The target is a Shewanella protein from the family of arsenate reductases and their relatives.

Target sequence: MPQCEQNQCVPTAPRDRSIILTLFGIKNCDTVRKARKWIETHQLSVNFHDFREDGLAEKDLQHWCQIAGWETVFNKRSTSFRALSDADKANIDQAKAIQLMLTHPTLIKRPVLVVGEQVLVGFNEAEYKKAFSL

Starting binder sequence: LREYVRAFDRDMARIYREPYSIENARAIEDHYVNFDDASNAQLDAIEEGRRSGALSEAEARRLRRENDAVQQAFLARYLRATRHQERLKRAQ

Predicted starting complex, target first:
């Protein structure tokens, strides 16, 4: 099945991205631009998913948190976390973190790279080299 | 880190004089995202300096407090800018 035909249409089935290499983030974020430049420089083929333009699915957050751990995905050091109310900051577990990130995508540590069954959070050149067998 | 606050202030000097646009609203959000990334990178560098011994515990605490103060200053600016944009959007 040609992959490009699925990329030209809004997919109705979320699982059609599970075997494709996808970088998630916010396209104008410096860290995301750095990761995309690295990918381009190494002539790798990775789809980009922008939280603001392409949306944010709860099931993606669930997947990332299951693989990488919610404490890795959820950025407690962010300015967005500082802006949360005391009630929002209290007693955060995985389910609450996912709801907060759905409401405030800037709480998600960026970028998120999905490579097969691996989920890499944040840009780290050594980890990216390892993930792409470089 | 303070250079990101200065860049935001420069853009807001222009943006406050302009009518609402999606481009300006996105510019405000882009500043926010880039400040957040830079702030986190600074915190990472402070922790690495502490772990490696390049920074004493007292120096690391001072730098973390300074980072916190700049975050507070940026957040105040961001909230003012977003409230202004909401007022303009409602008047549209």

All structures and outcomes here are computed predictions, and none has been checked by experiment.

Problem: The starting binder is the first parent. Its D68, on helix 3, forms a salt bridge with target R82. Is any binding penalty predicted for D68A?

Solution: None, and no bonus either, so the parent stays. A68 only grazes R82, which suggests that this salt bridge contributes little.

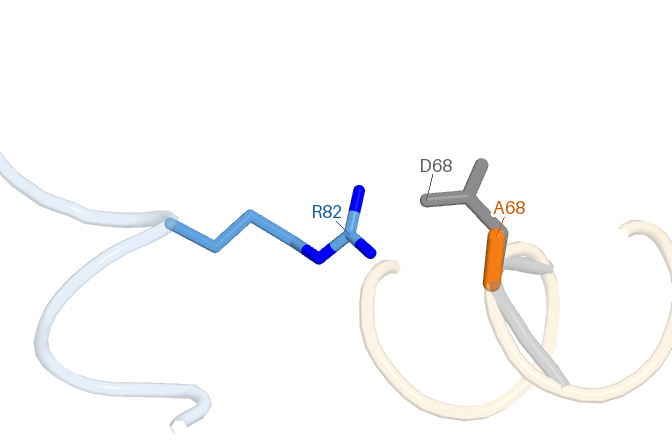
D68A beside target R82, with the old side chain gray, the new one orange and target residues blue. In every panel, a dashed line is a polar contact in that particular model; the text counts only contacts that most of the models share.

Problem: On binder helix 2, N34 hydrogen-bonds to the backbone of target N28 and D30, while D36 contacts target S78, T79 and R110. On helix 3, Q71 hydrogen-bonds to target R82. Quick check on N34I, D36A and Q71I together: predicted gain, loss or wash?

Solution: Loss. The variant cannot be placed reliably on the target. Stripping away these polar groups probably costs hydrogen bonds, but no single mutation can be blamed.

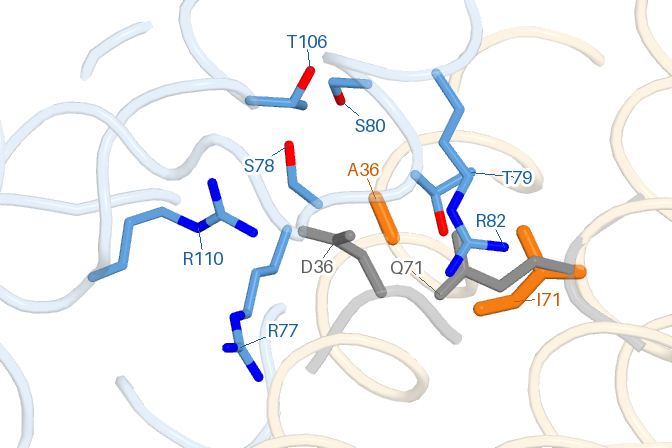
D36A and Q71I, with target residues including S78, T79, R82 and R110.

Problem: Binder Y4, on helix 1, grazes target D30. D44, on helix 2, pairs with target R77, and L75, on helix 3, rests against target T79, R82 and A83. Does combining Y4F, D44F and L75I tighten or loosen the modelled complex?

Solution: It loosens the complex. No dependable binding arrangement emerges. Losing the acid opposite R77 or reshaping position 75 could be responsible, though the effects cannot be separated.

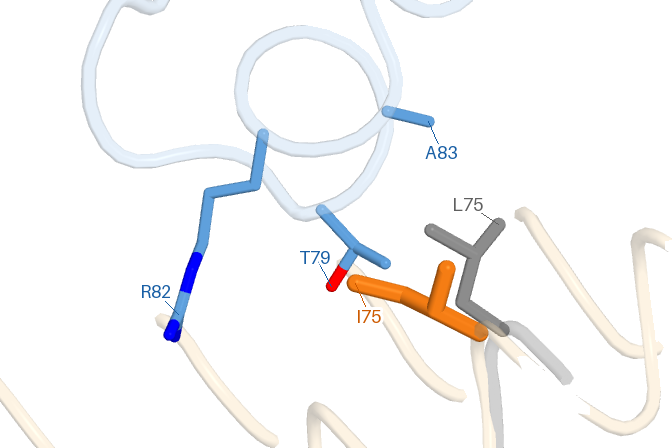
L75I beside target T79, R82 and A83.

Problem: Binder D37, on helix 2, hydrogen-bonds to the backbone of target T31 and forms a salt bridge with target R110. In predicted binding, is D37H an improvement or a regression from the parent?

Solution: A regression. The variant's position is too uncertain to assign contacts. Histidine may give up aspartate's charge pairing without offering a useful contact in exchange.

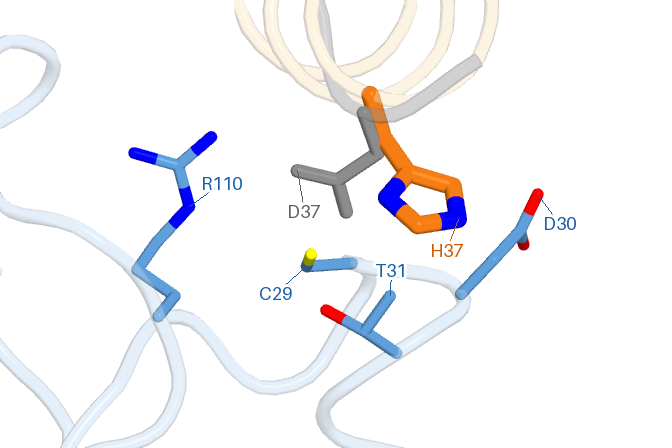
D37H among target C29, D30, T31 and R110.

Problem: D37Q replaces the same binder aspartate, the partner of target T31 and R110, with a longer, neutral amide. What is the predicted binding consequence?

Solution: Decline. Again no reliable placement is found. In this parent, a neutral polar side chain seems unable to make up for the lost aspartate.

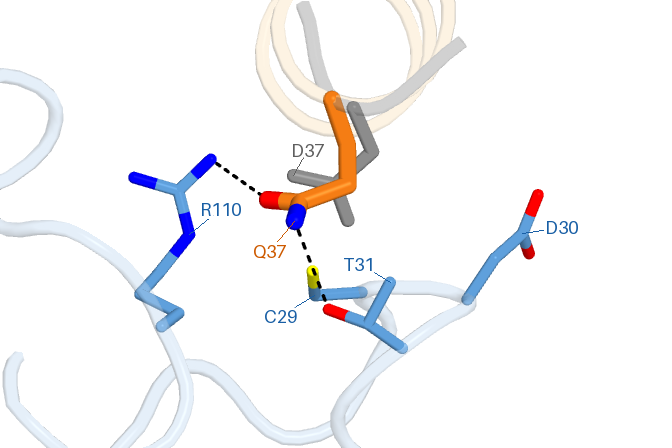
D37Q among target C29, D30, T31 and R110.

Problem: Binder R26, on helix 2, brushes target R52 and E53. Binder N34 bonds to the backbone of target N28 and D30, and binder L75 lies against target T79, R82 and A83. Is any binding penalty predicted for R26P, N34I and L75T together?

Solution: No penalty and no bonus, so the parent is kept. P26 has no lasting target contact, I34 just reaches N28, and T75 keeps R82 and A83. Binder F35 gains packing against T79, while binder D30, V33 and Q72 each lose some packing. The mutations may be individually mild, or they may offset one another.

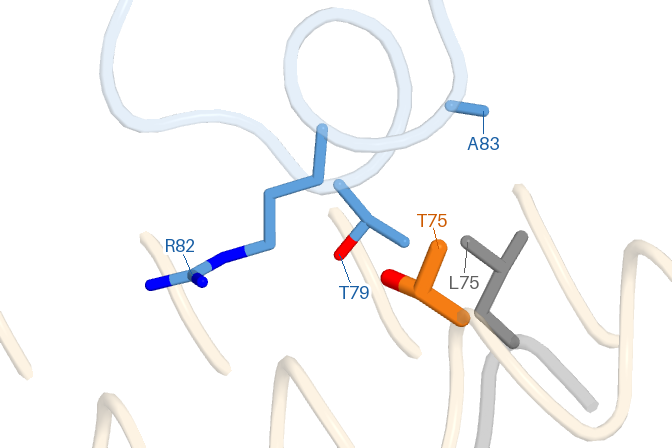
L75T beside target T79, R82 and A83.

Problem: Binder R26 lightly touches target R52 and E53, binder D68 pairs with target R82, and Q85, on helix 3, has no persistent target contact. Quick check on R26Y, D68L and Q85M: predicted gain, loss or wash?

Solution: A large gain, and this variant becomes the parent. Y26 lies against target R52 and hydrogen-bonds to it through its own backbone, while L68 and M85 make no stable target contact. Binder E29 and V33 gain packing against target T106, and binder D36 gains a hydrogen bond to target T79 but loses its bridge to R110. Packing against target I26 and R77 is also reduced. Trading a positive charge beside R52 for an aromatic ring is a plausible cause, although this variant does not isolate it.

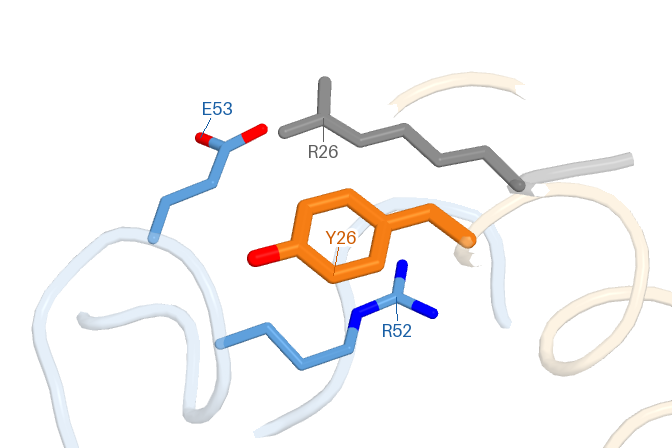
R26Y beside target R52 and E53.

Problem: Binder D30, on helix 2, hydrogen-bonds to target N28 and forms a salt bridge with target R52. Does D30E tighten or loosen the modelled complex?

Solution: It loosens the complex. E30 keeps both interactions and, along with binder E29, now presses against R52, but binder Y26 loses its backbone bond to that arginine. The extra methylene probably disturbs the fit around R52.

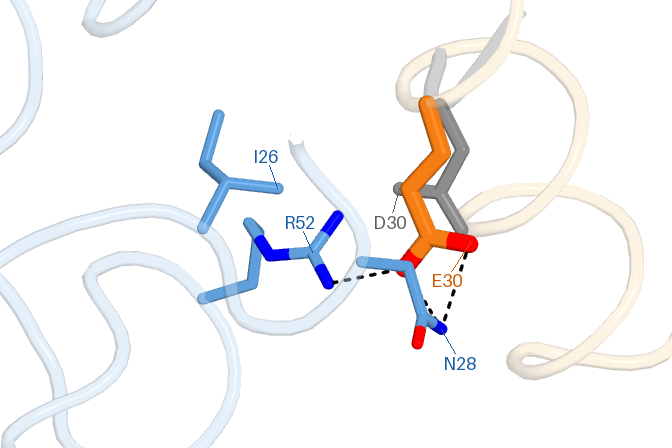
D30E with target I26, N28 and R52.

Problem: Binder Y4 grazes target D30, binder D30 engages target N28 and R52, and L43, on helix 2, skims target R77. In predicted binding, is the variant with Y4K, D30E and L43P an improvement or a regression?

Solution: A large regression. K4 gains a salt bridge to target D30, E30 retains its partners, and P43 still skims R77, so the contacts do not explain the drop. D30E is unfavorable alone, and proline may add to the cost by distorting helix 2.

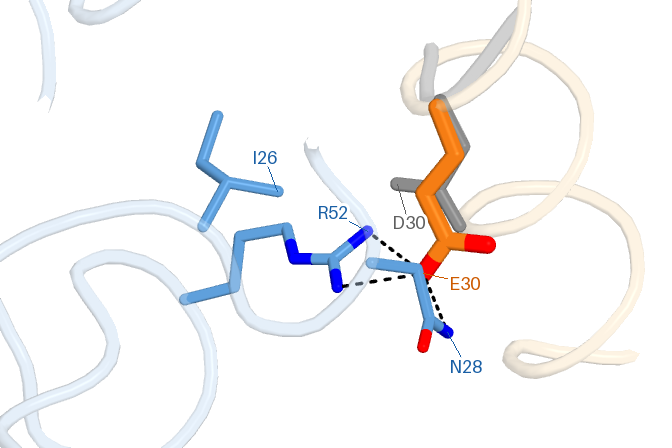
D30E beside target I26, N28 and R52.

Problem: Along binder helix 2, Y26 holds target R52, V33 nestles against target C29, T106 and R110, and L43 brushes target R77. What do Y26E, V33E and L43K together mean for predicted binding?

Solution: Decline, and a steep one. E26 forms a salt bridge with R52, E33 bonds to target T79 and R110, and K43 has no lasting contact. Meanwhile, binder E29 loses its hold on R52 and T106. The new charge pairs may not repay the contacts they displace or the cost of burying an acid where valine sits.

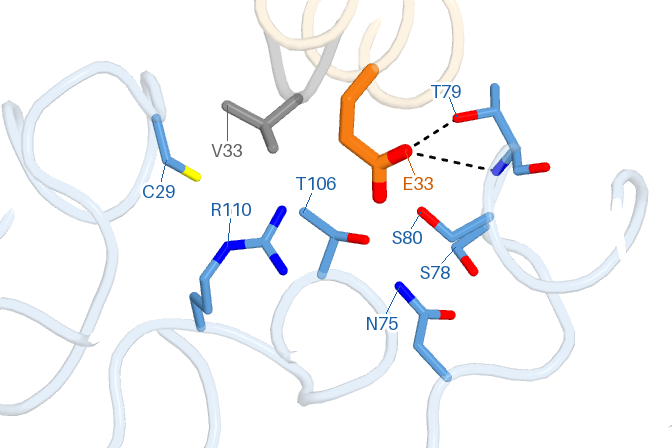
V33E with target residues including C29, T79, T106 and R110.

Problem: Binder E29, on helix 2, forms a salt bridge with target R52 and leans on target T106. Is any binding penalty predicted for E29I?

Solution: Yes, a heavy one. I29 touches R52 but cannot pair with its charge, and neither it nor binder V33 retains packing against T106. Glutamate's charge and reach both seem useful here.

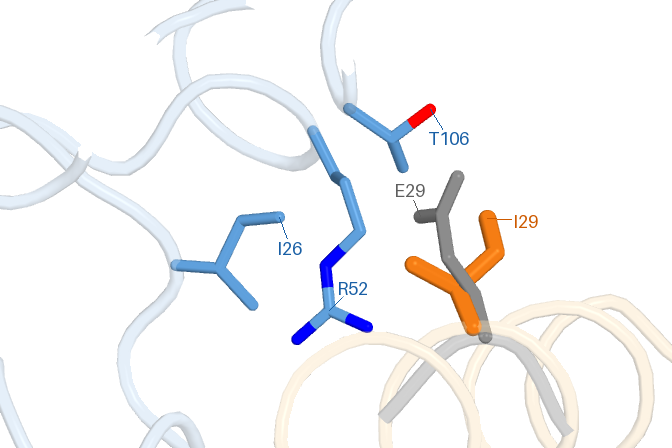
E29I with target I26, R52 and T106.

Problem: Binder Y26 and E29 both engage target R52, E29 also meets target T106, and binder D44 pairs with target R77. Quick check on Y26F, E29K and D44S: predicted gain, loss or wash?

Solution: A large loss. The complex has no trustworthy geometry. Repulsion between K29 and R52 is a likely contributor, though the missing tyrosine hydroxyl and the removal of D44 may also count.

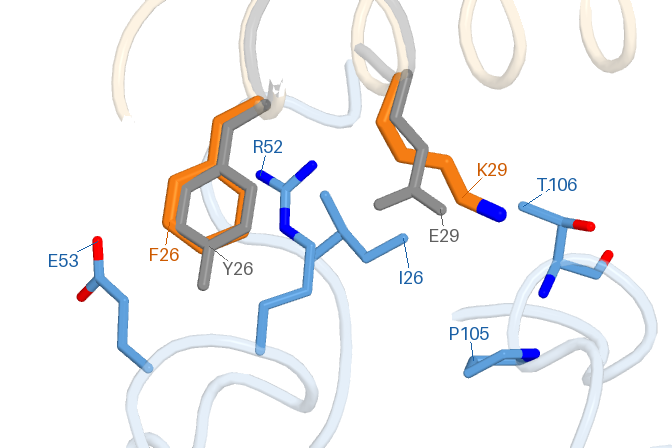
E29K and Y26F laid onto the parent's pose, with target residues including R52, E53 and T106.

Problem: Binder D36 sits against target S78 and hydrogen-bonds to the backbone and side chain of target T79. Does D36T tighten or loosen the modelled complex?

Solution: It loosens the complex greatly. T36 keeps S78 and the side-chain bond to T79 but loses the backbone bond, and binder Y32 loses hydrogen bonds to target T79 and S80. Aspartate's short carboxylate probably fits this stretch of the target in a way that a hydroxyl cannot.

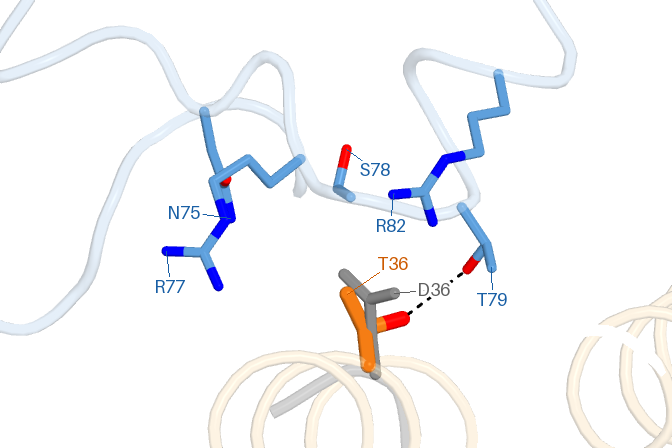
D36T with target residues including S78, T79 and R82.

Problem: Binder Y26 rests on target R52 and offers it a backbone hydrogen bond. In predicted binding, is Y26I an improvement or a regression from the parent?

Solution: A severe regression. No convincing placement remains. A branched aliphatic side chain apparently cannot replace tyrosine, whose flat ring is well suited to lying against arginine. This supports a role for Y26 in the earlier gain.

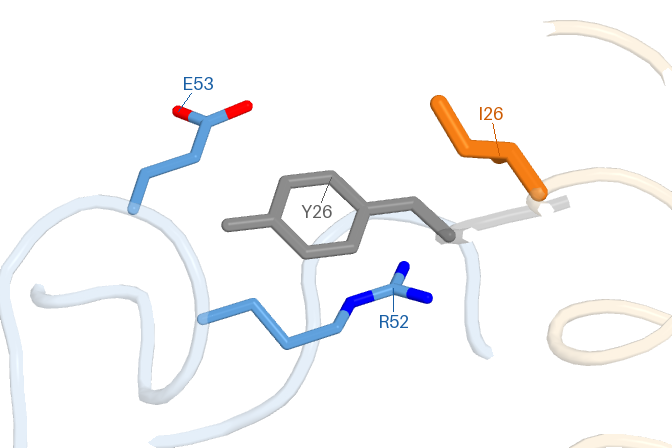
Y26I beside target R52 and E53.

Problem: E29Y puts an aromatic ring in place of the binder glutamate that pairs with target R52 and touches target T106. What is the predicted binding consequence?

Solution: Decline, by a wide margin. The new contacts cannot be assigned reliably. Like isoleucine, tyrosine removes the negative charge facing R52, which is probably their shared drawback.

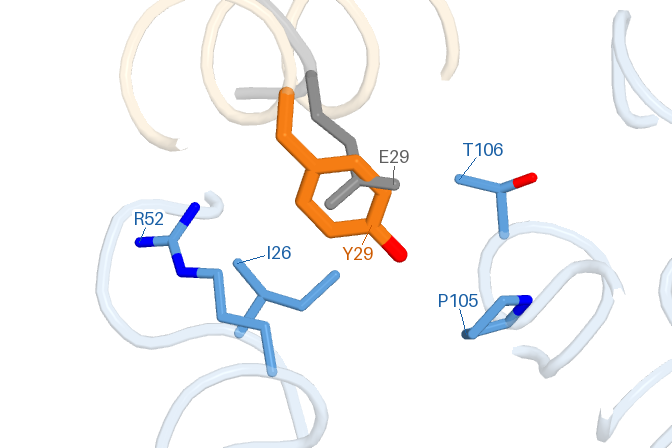
E29Y with target I26, R52, P105 and T106.

Problem: In the current parent, binder D37 forms a salt bridge with target R110. Is any binding penalty predicted for D37L?

Solution: None; it brings a bonus, and the variant becomes the parent. L37 gives up the salt bridge and settles against target D30 and T31. Leucine may supply nonpolar packing that histidine and glutamine do not. Those mutations belong to a different parent, however, in which D37 also bonds to the T31 backbone, so context may matter too.

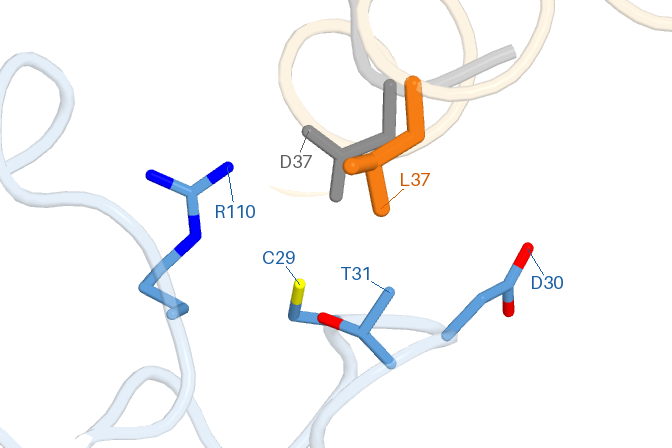
D37L among target C29, D30, T31 and R110.

Problem: Binder Y32, on helix 2, lies against target T79, S80 and T106, hydrogen-bonding to the backbone of T79 and S80 and to the S80 side chain. Quick check on Y32Q: predicted gain, loss or wash?

Solution: Gain, and this variant is the new parent. Q32 stays against T79 and hydrogen-bonds to T106. Binder D36 acquires a salt bridge to target R82, and it and binder F74 now pack against T79, while binder N34 and L75 lose some packing. The slimmer side chain may let its neighbors settle more favorably around T79.

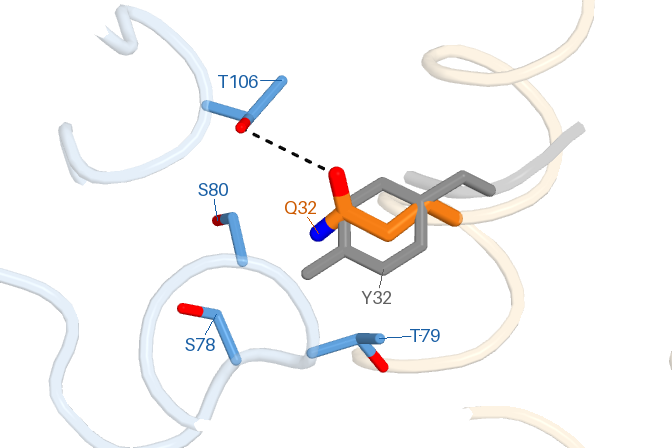
Y32Q with target S78, T79, S80 and T106.

Problem: Binder D36 now contacts target S78, hydrogen-bonds to the backbone and side chain of target T79, and pairs with target R82. Does D36Q tighten or loosen the modelled complex?

Solution: It loosens the complex, so the parent stands. Q36 hydrogen-bonds to T79 and R82 but lacks the backbone bond and the salt bridge, and binder E29 loses its interactions with target R52 and T106. As with threonine, a neutral substitute seems unable to reproduce aspartate's fit.

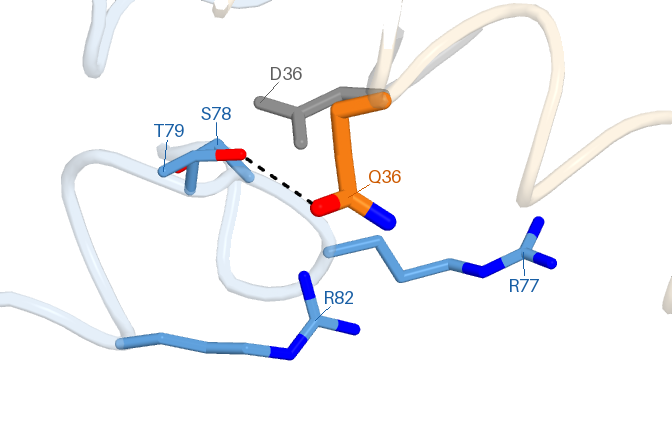
D36Q with target R77, S78, T79 and R82.

The best design overall carries R26Y, Y32Q, D37L, D68L and Q85M. It is predicted to bind far better than the starting binder, and its interface is modelled with confidence.

Final binder sequence: LREYVRAFDRDMARIYREPYSIENAYAIEDHQVNFDLASNAQLDAIEEGRRSGALSEAEARRLRRENLAVQQAFLARYLRATRHMERLKRAQ

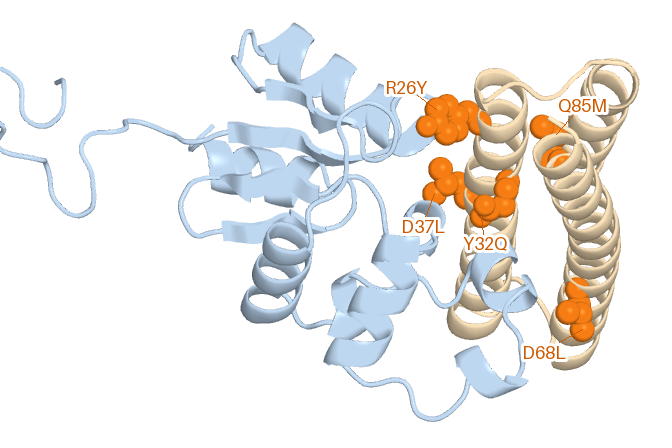
The whole final complex, with the target pale blue, the binder pale orange and the side chains that differ from the start as orange spheres.

The predictions favor a binder whose helix 2 carries most of the interface. Around target R52, they favor tyrosine at binder position 26, glutamate at 29 and aspartate at 30. Near target T79, they favor glutamine at 32 and aspartate at 36, and against target D30 and T31, leucine at 37. Binder V33 adds nonpolar packing, N34 bonds to the target backbone, and N40 and D44 engage target R77. From helix 3, Q71 bonds to target R82, while F74, L75, Y78 and L79 cover the patch around target T79 and A83. None of these supporting residues is varied alone, so their individual worth is uncertain, whereas the acid at 68 appears dispensable.

The predictions disfavor removing the acid at 29 or 36, lengthening it at 30, and replacing tyrosine 26 with isoleucine. Histidine and glutamine at 37 also fare poorly, at least in the starting binder. Glutamate at 33 and proline at 43 are suspect, though only from combined mutations. On this arginine-rich surface, the predictions reward well-placed acids and close packing, and an extra salt bridge is no guarantee of a gain.